User: A phenylalanine on a strand of NfuA, the Fe/S biogenesis protein from Vesicomyosocius okutanii, lies at the heart of this minibinder's site. What surrounds it?

The target: MFNITDKAKVYMADLFAQQDEKDLGLKVDIEKAGTPAATVIFNFCFPKELSKTYQKFEYKGFDVYINKLNFVYLKDSEVALKDSSVGKKLIITAPNAKGEEPKEDAPLEEKIKYVIAADITPGLASHGGFVELVGITKQIDVILNFGGGCQGCSSVKSTLEQGVEAQLKARFPEIKSVRDVTNHANTDNAYM

The starting binder: GASVRAERGGDRLRLEFRFDADRDEALLRATIAALERLRPDYRVRYFIAEYDNTYYLPVAIVRR

Predicted structure:
């Protein structure tokens, strides 16, 4: 269930009442839904331009449009109004936008992608870097691609790889090794 | 970092600015001030939203 608090409803109604715009609505979208990188966006829309997968929700003084494909990700979401140093702002909370941690019986690839996004990437982002899963071999060698600030200096990259390997092996003891994709460029059997 | 997206539909313009909540508050304020200067010639609507440490500033602009 998607919720807008009473104060936020009044604020949005006042925003629309300032002008005589008959074809302007509010749209709730999600970029990268169901991943740890998901971003929930509350934006203006022109309803006649929306695809038929959007559903209208009527409020007093404004309408909200939500893509039905995103309903599962917006469950228990809330838009609240807060005062701040920059003025009034709408705070969006969406506990399901980033998906669930995979269940224990989920495919190993899915579990590794989640741990990378949730636990590993934040540490790399402080250095301007990122990492992504390329694949897993039959022997459970995890193949990664390190990008951004993780490139350039081989000793920094090697240190980051060792840290990432340690984190993944701690969570998934069945992992045999963790390797950079460039270290496997000449080995076709290293990729699934 | 700060970014912007723009969509134009005839006489209507939608913008979406994004700002890092930790670093870009001054740039957010400067952007709002610039939008306010447009009001004599344009109908301007905006609001500030926050999700996951990012400020979003959606804007709808229509020529008067």
């Amino acid at each position: 269930m998607f919720n807008i608090t009473d104060k936020a409803k009044v604020y949005m109604a006042d925003l629309f009442a300032q002008q005589d715009e008959k074809d302007l609505g509010l749209k709730v979208d999600i970029e990268k839904a169901g991943t740890p990188a998901a971003t929930v966006i509350f934006n203006f829309c022109f309803p006649k331009e929306l695809s038929k997968t959007y559903q209208k929700f009527e409020y007093k003084g404004f309408d909200v449009y939500i893509n039905k494909l995103n309903f599962v990700y917006l469950k228990d979401s809330e838009v609240a109004l807060k005062d701040s140093s920059v003025g009034k702002k709408l705070i969006i909370t969406a506990p399901n936008a980033k998906g669930e941690e995979p269940k224990e019986d989920a495919p190993l690839e899915e579990k590794i992608k989640y741990v990378i996004a949730a636990d590993i990437t934040p540490g790399l982002a402080s250095h301007g870097g990122f990492v992504e899963l390329v694949g897993i071999t039959k022997q459970i060698d995890v193949i990664l691609n390190f990008g951004g600030g993780c490139q350039g200096c081989s000793s920094v990259k090697s240190t980051l790889e060792q840290g990432v390997e340690a984190q993944l092996k701690a969570r998934f003891p069945e992992i045999k090794s963790v390797r950079d994709v460039t270290n496997h460029a000449n080995t076709d059997n290293a990729y699934m | 970092g700060a970014s912007v997206r723009a969509e134009r539909g005839g006489d209507r313009l939608r913008l979406e600015f994004r700002f890092d909540a930790d670093r870009d508050e001054a740039l957010l304020r400067a952007t709002i001030a610039a939008l306010e200067r447009l009001r004599p010639d344009y109908r301007v609507r905006y609001f500030i939203a926050e999700y996951d440490n990012t400020y979003y500033l959606p804007v709808a602009i229509v020529r008067r």

Model: That is target F44, which helps form a hydrophobic patch holding binder F47. Nearby, the binder's fourth strand pairs with the target backbone at L90 and I92, and salt bridges ring the site. All structures and outcomes here come from computed models of the interface, not from measurement.

User: What does E16D do, on the binder's second strand?

Model: Computed binding stays about level. The glutamate only grazes target I41 and N43, and the shorter aspartate rests against N43 with the same charge. The baseline, the best design so far, remains the starting sequence.

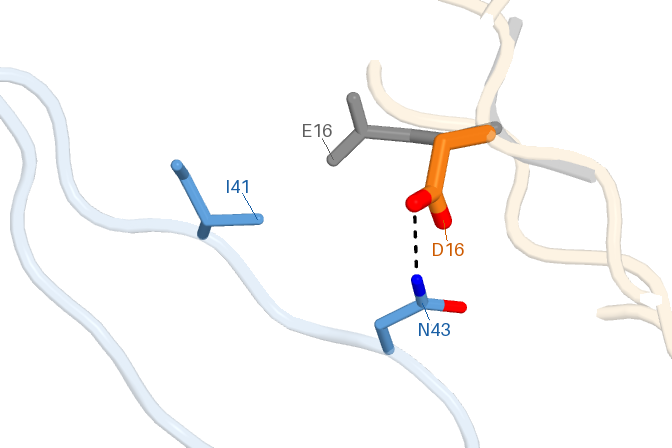
E16D near target I41 and N43, with the old side chain gray, the new one orange and target residues blue. Throughout, dashed lines are the polar contacts of just the one model drawn; the text counts only contacts that most of the models share.

User: And A60P, on the fifth strand?

Model: Computed binding goes down. Alanine touches target L24 and F44, whereas proline keeps only F44, and binder R45 loses target L15. Proline also lacks a backbone NH and may distort the strand, so the alanine stays.

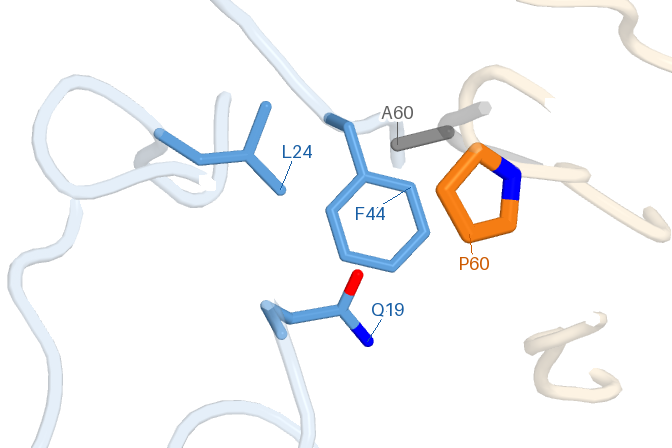
A60P with target Q19, L24 and F44.

User: How about R18K, R43N and I48T together?

Model: This design lowers computed binding and is dropped. On the second strand, K18 loses arginine's salt bridge to target E31. The third strand's new asparagine meets target Q19. T48 keeps the strand pairing but trades packing on target V86 and K89 for a hydrogen bond to the K88 backbone. Either loss could matter, and the edits cannot be separated.

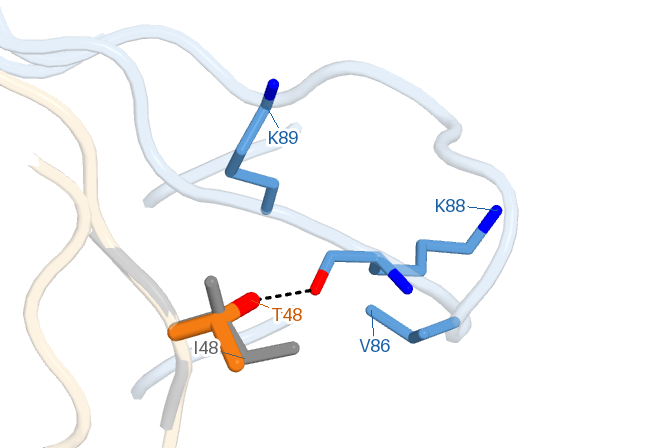
I48T with target V86, K88 and K89.

User: What happens with R5N, L15E and E50R?

Model: Computed binding falls, leaving the baseline unchanged. N5, on the first strand, gives up a salt bridge to target E31, while binder position 15 barely reaches the target either way. On the pairing strand, R50 puts a positive charge beside target K89, formerly the glutamate's partner. Repulsion is a plausible contributor, though it is not isolated.

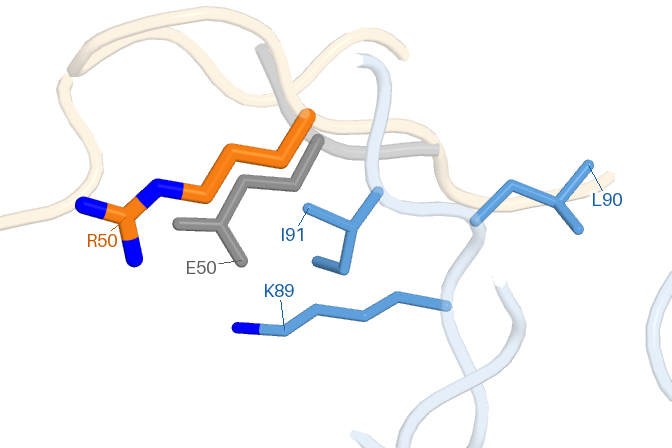
E50R with target K89, L90 and I91.

User: What about A60L?

Model: Computed binding goes up. Leucine keeps alanine's contacts with target L24 and F44 and extends to F46. It probably covers hydrophobic surface that a methyl group leaves open, while still suiting a strand. This design becomes the baseline.

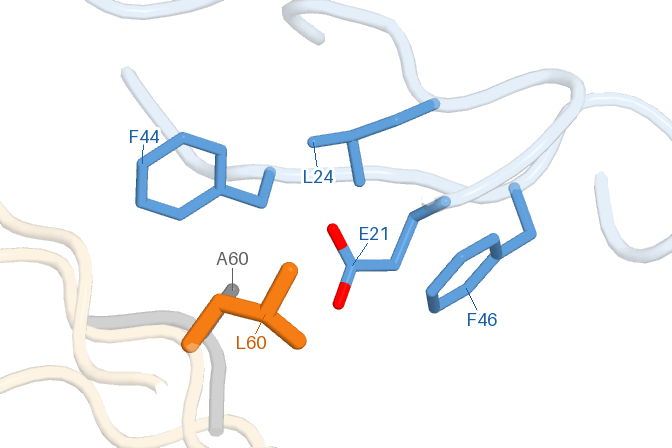
A60L with target E21, L24, F44 and F46.

User: How does a design with R23L, F47R and Y51K fare?

Model: Computed binding drops sharply, and the binder has no reliably predicted placement, so its new contacts are unknown. In the baseline, loop residue R23 makes no lasting contact, but F47 nestles among target Y11, L15, L26, F42, F44 and L90, and Y51 lies on T39, V40 and I92. Putting charges at both hydrophobic sites is the likely cause, with each share uncertain. None of these edits is kept.

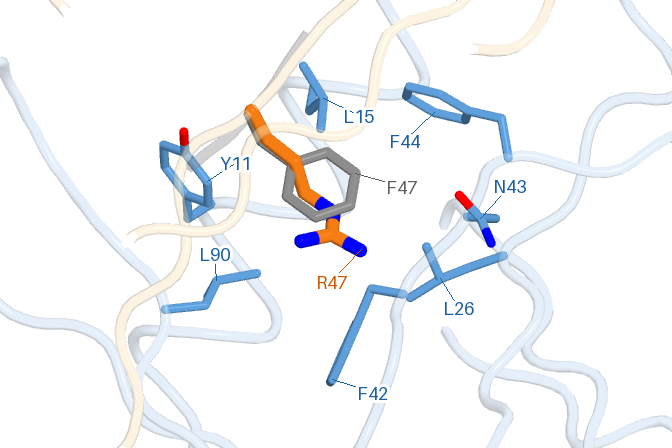
F47R with target Y11, L15, L26, F42, N43, F44 and L90.

User: And R43A, F47Y and E50I?

Model: Down goes computed binding, so the baseline stands. Y47 reaches the same target residues as phenylalanine, but brings a hydroxyl into greasy surroundings. A43 loses a salt bridge to target E21, and I50 loses the one to K89 while preserving the strand pairing. Any of these might contribute.

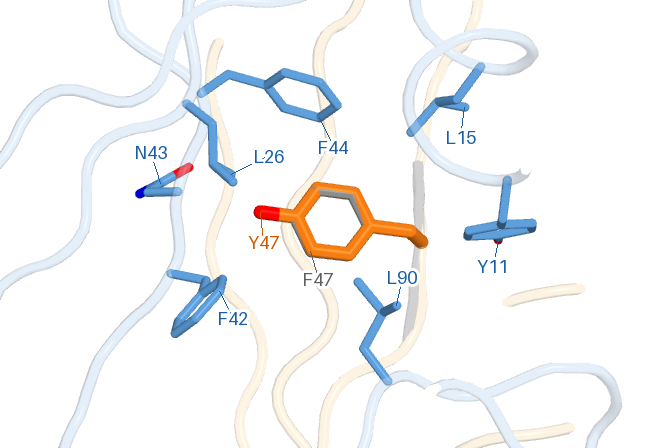
F47Y with target Y11, L15, L26, F42, N43, F44 and L90.

User: What if F47Y comes with R18V and R43Y?

Model: Computed binding again declines, and the design is set aside. Y47 now hydrogen-bonds to the backbone of target N43 but loses L26. V18 and Y43 make no stable contact, removing salt bridges to target E31 and E21. Since both tyrosine designs also lose charge pairs, neither shows what F47Y does alone.

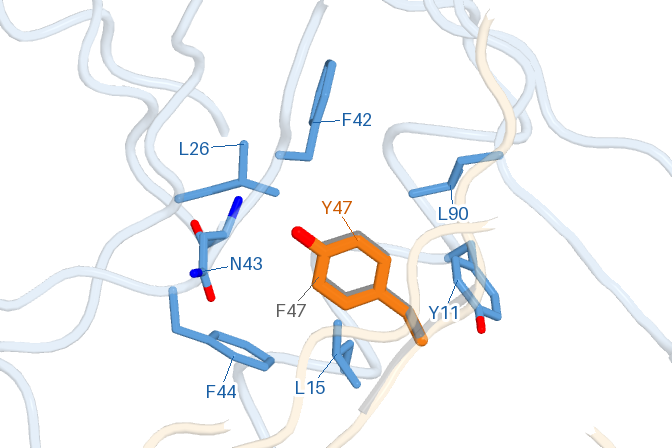
F47Y with target Y11, L15, L26, F42, N43, F44 and L90.

User: What does E50Q do by itself?

Model: There is little change in computed binding. Glutamine replaces the salt bridge to target K89 with a hydrogen bond, retaining the backbone pairing and the contact with I91. A neutral polar partner seems sufficient here, though the baseline keeps E50.

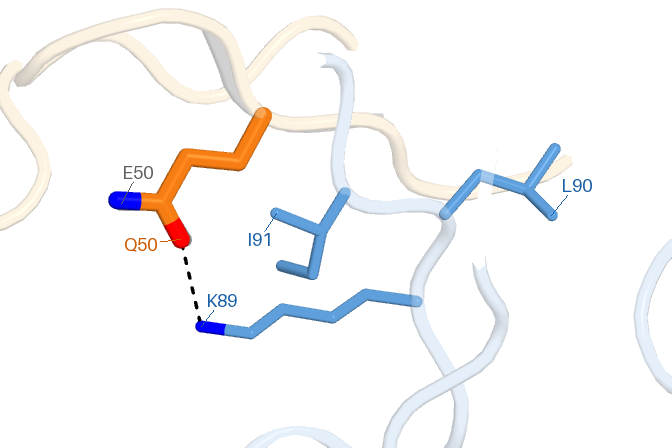
E50Q with target K89, L90 and I91.

User: And L28M, in the binder's helix?

Model: Computed binding holds steady. Both side chains lean on target V86, a loop residue that apparently accepts either hydrophobic shape. The leucine remains.

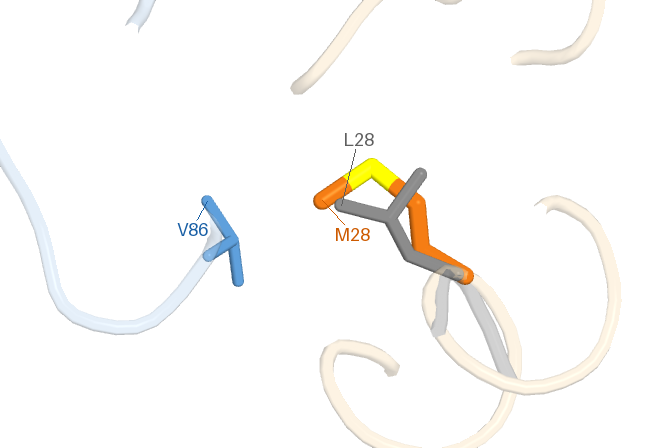
L28M with target V86.

User: How about I48V?

Model: It leaves computed binding much the same and is not carried forward. Valine is smaller but also branched and hydrophobic, and it preserves the packing on target V86 and K89 and the backbone bond to L90. Binder R29 and I32 move onto V86 as E25 stops packing there.

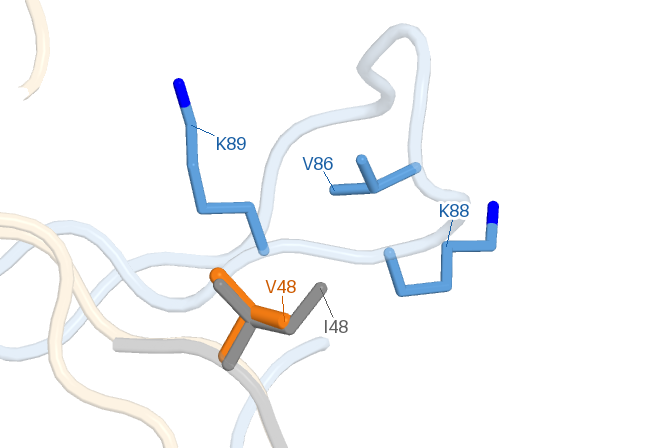
I48V with target V86, K88 and K89.

User: What about D22E?

Model: Computed binding is essentially unmoved. Neither acid makes a persistent target contact from this binder loop, so extra length presumably has nothing to reach. D22 stays.

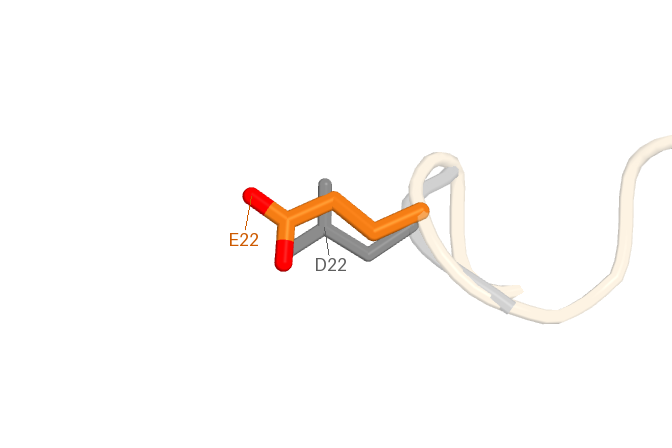
D22E, with no target residue close enough to be drawn.

User: What comes of E16L, A49T and V62R?

Model: Computed binding rises, making this the new baseline. L16 packs against target I41, which glutamate only brushed. On the pairing strand, T49 settles against target F42, L90 and I92, where alanine made scant contact. On the fifth strand, R62 turns valine's simple contact with target E21 into a salt bridge. Meanwhile, binder R43 loses its bridge to E21, and R18 its bridge to E31. Fuller packing and the new charge pair may outweigh those losses, but no single edit can take the credit.

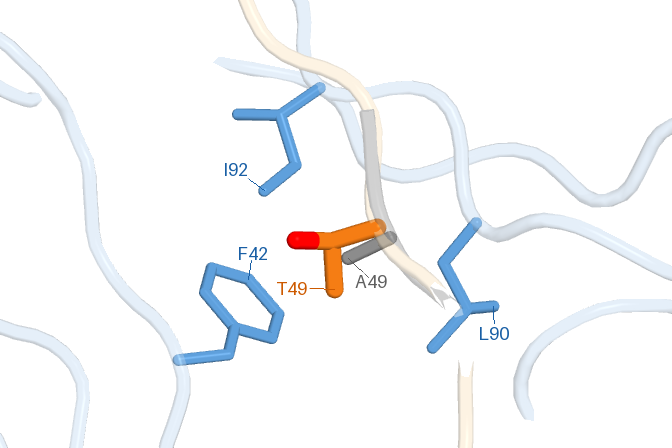
A49T with target F42, L90 and I92.

User: And R45K, on the third strand?

Model: Computed binding barely shifts. Arginine lies along target L15, Q18, E21 and F44, while lysine keeps F44, reaches L24 and hydrogen-bonds to the L15 backbone. Both offer a long hydrocarbon stem with a charged tip, which may explain the tolerance. The baseline retains R45.

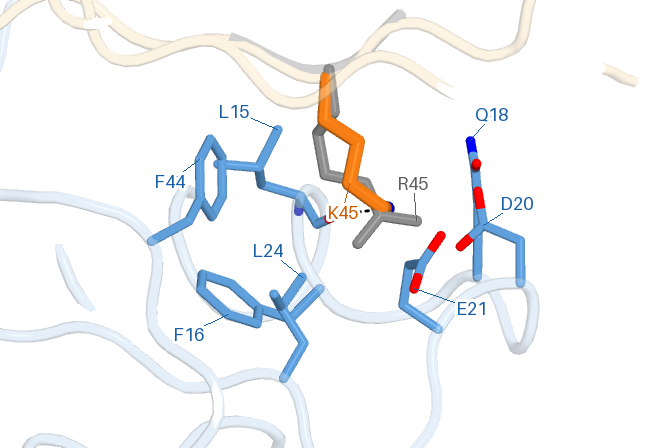
R45K with target L15, F16, Q18, D20, E21, L24 and F44.

User: What does Y56P do, on the fifth strand?

Model: It brings computed binding down and is discarded. Tyrosine hydrogen-bonds to target T39 and covers I41, whereas proline only skims V40. Binder F47 also loses target Y11. Although binder R18 regains target E31 and L60 reaches F46, the missing ring and possible strand distortion appear to cost more.

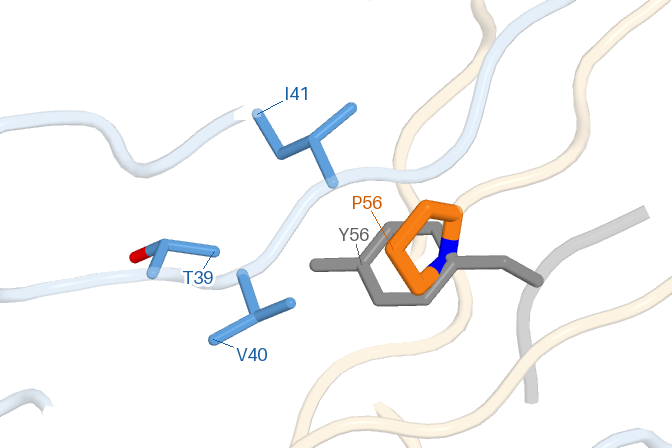
Y56P with target T39, V40 and I41.

User: How do E25N, Y56F and L60N fare?

Model: Computed binding decreases. In the helix, N25 still touches target V86 but loses the hydrogen bond to S85. F56 packs on target T39 and I41 without tyrosine's hydrogen bond. N60 gains a hydrogen bond to target E21, yet sets a polar amide against L24 and F44. That mismatch would fit leucine's earlier advantage, but the lost hydrogen bonds could matter too.

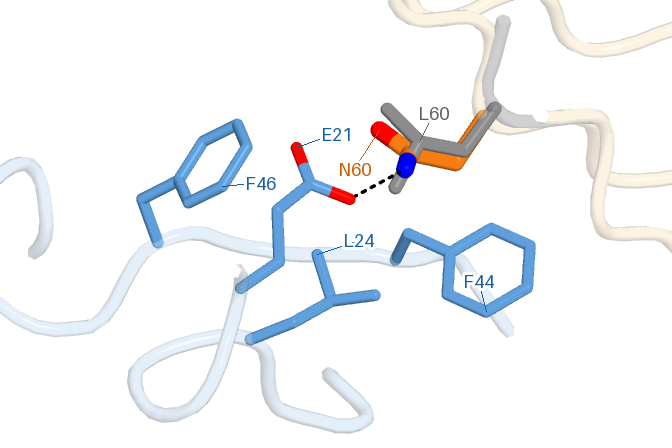
L60N with target E21, L24, F44 and F46.

User: Which design is best overall?

Model: The baseline carrying E16L, A49T, A60L and V62R. Its computed binding is far above the start's, and its interface is confidently predicted, though real binding remains unknown.

Its sequence: GASVRAERGGDRLRLLFRFDADRDEALLRATIAALERLRPDYRVRYFITEYDNTYYLPVLIRRR

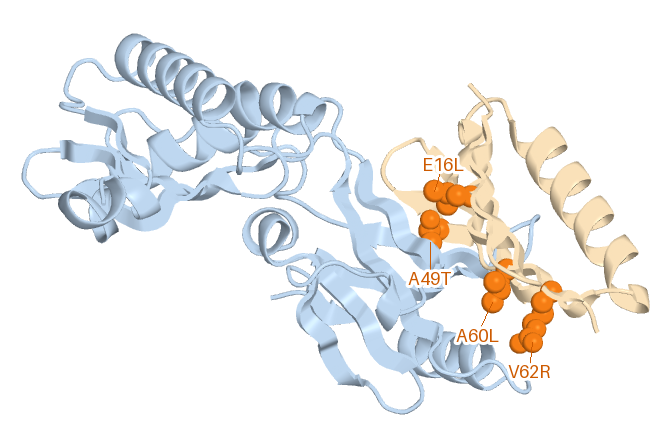
The final complex, with the target pale blue, the binder pale orange and side chains that differ from the start as orange spheres.

User: So what does this target want from a binder?

Model: The predictions favor hydrophobic coverage around target F44, beside a paired strand. Binder F47 fills the central patch, and leucine at 60, the one gain traced to a single edit, covers target L24 and F44. Binder positions 48 and 50 pair with the target backbone at L90 and I92. Position 48 accepts isoleucine or valine, and 50 glutamate or glutamine. Tyrosines at 51 and 56 cover the target stretch from T39 to I41.

L16, T49 and R62 are favored as a group, adding packing and a positive partner for target E21. There is latitude for methionine at binder 28, lysine at 45 and glutamate at 22.

The predictions argue against proline at 56 or 60. With less certainty, because the edits come in combinations, they also disfavor charges at 47 and 51, a positive residue facing target K89, a polar side chain at 60, and stripping away salt bridges at the rim without replacing them.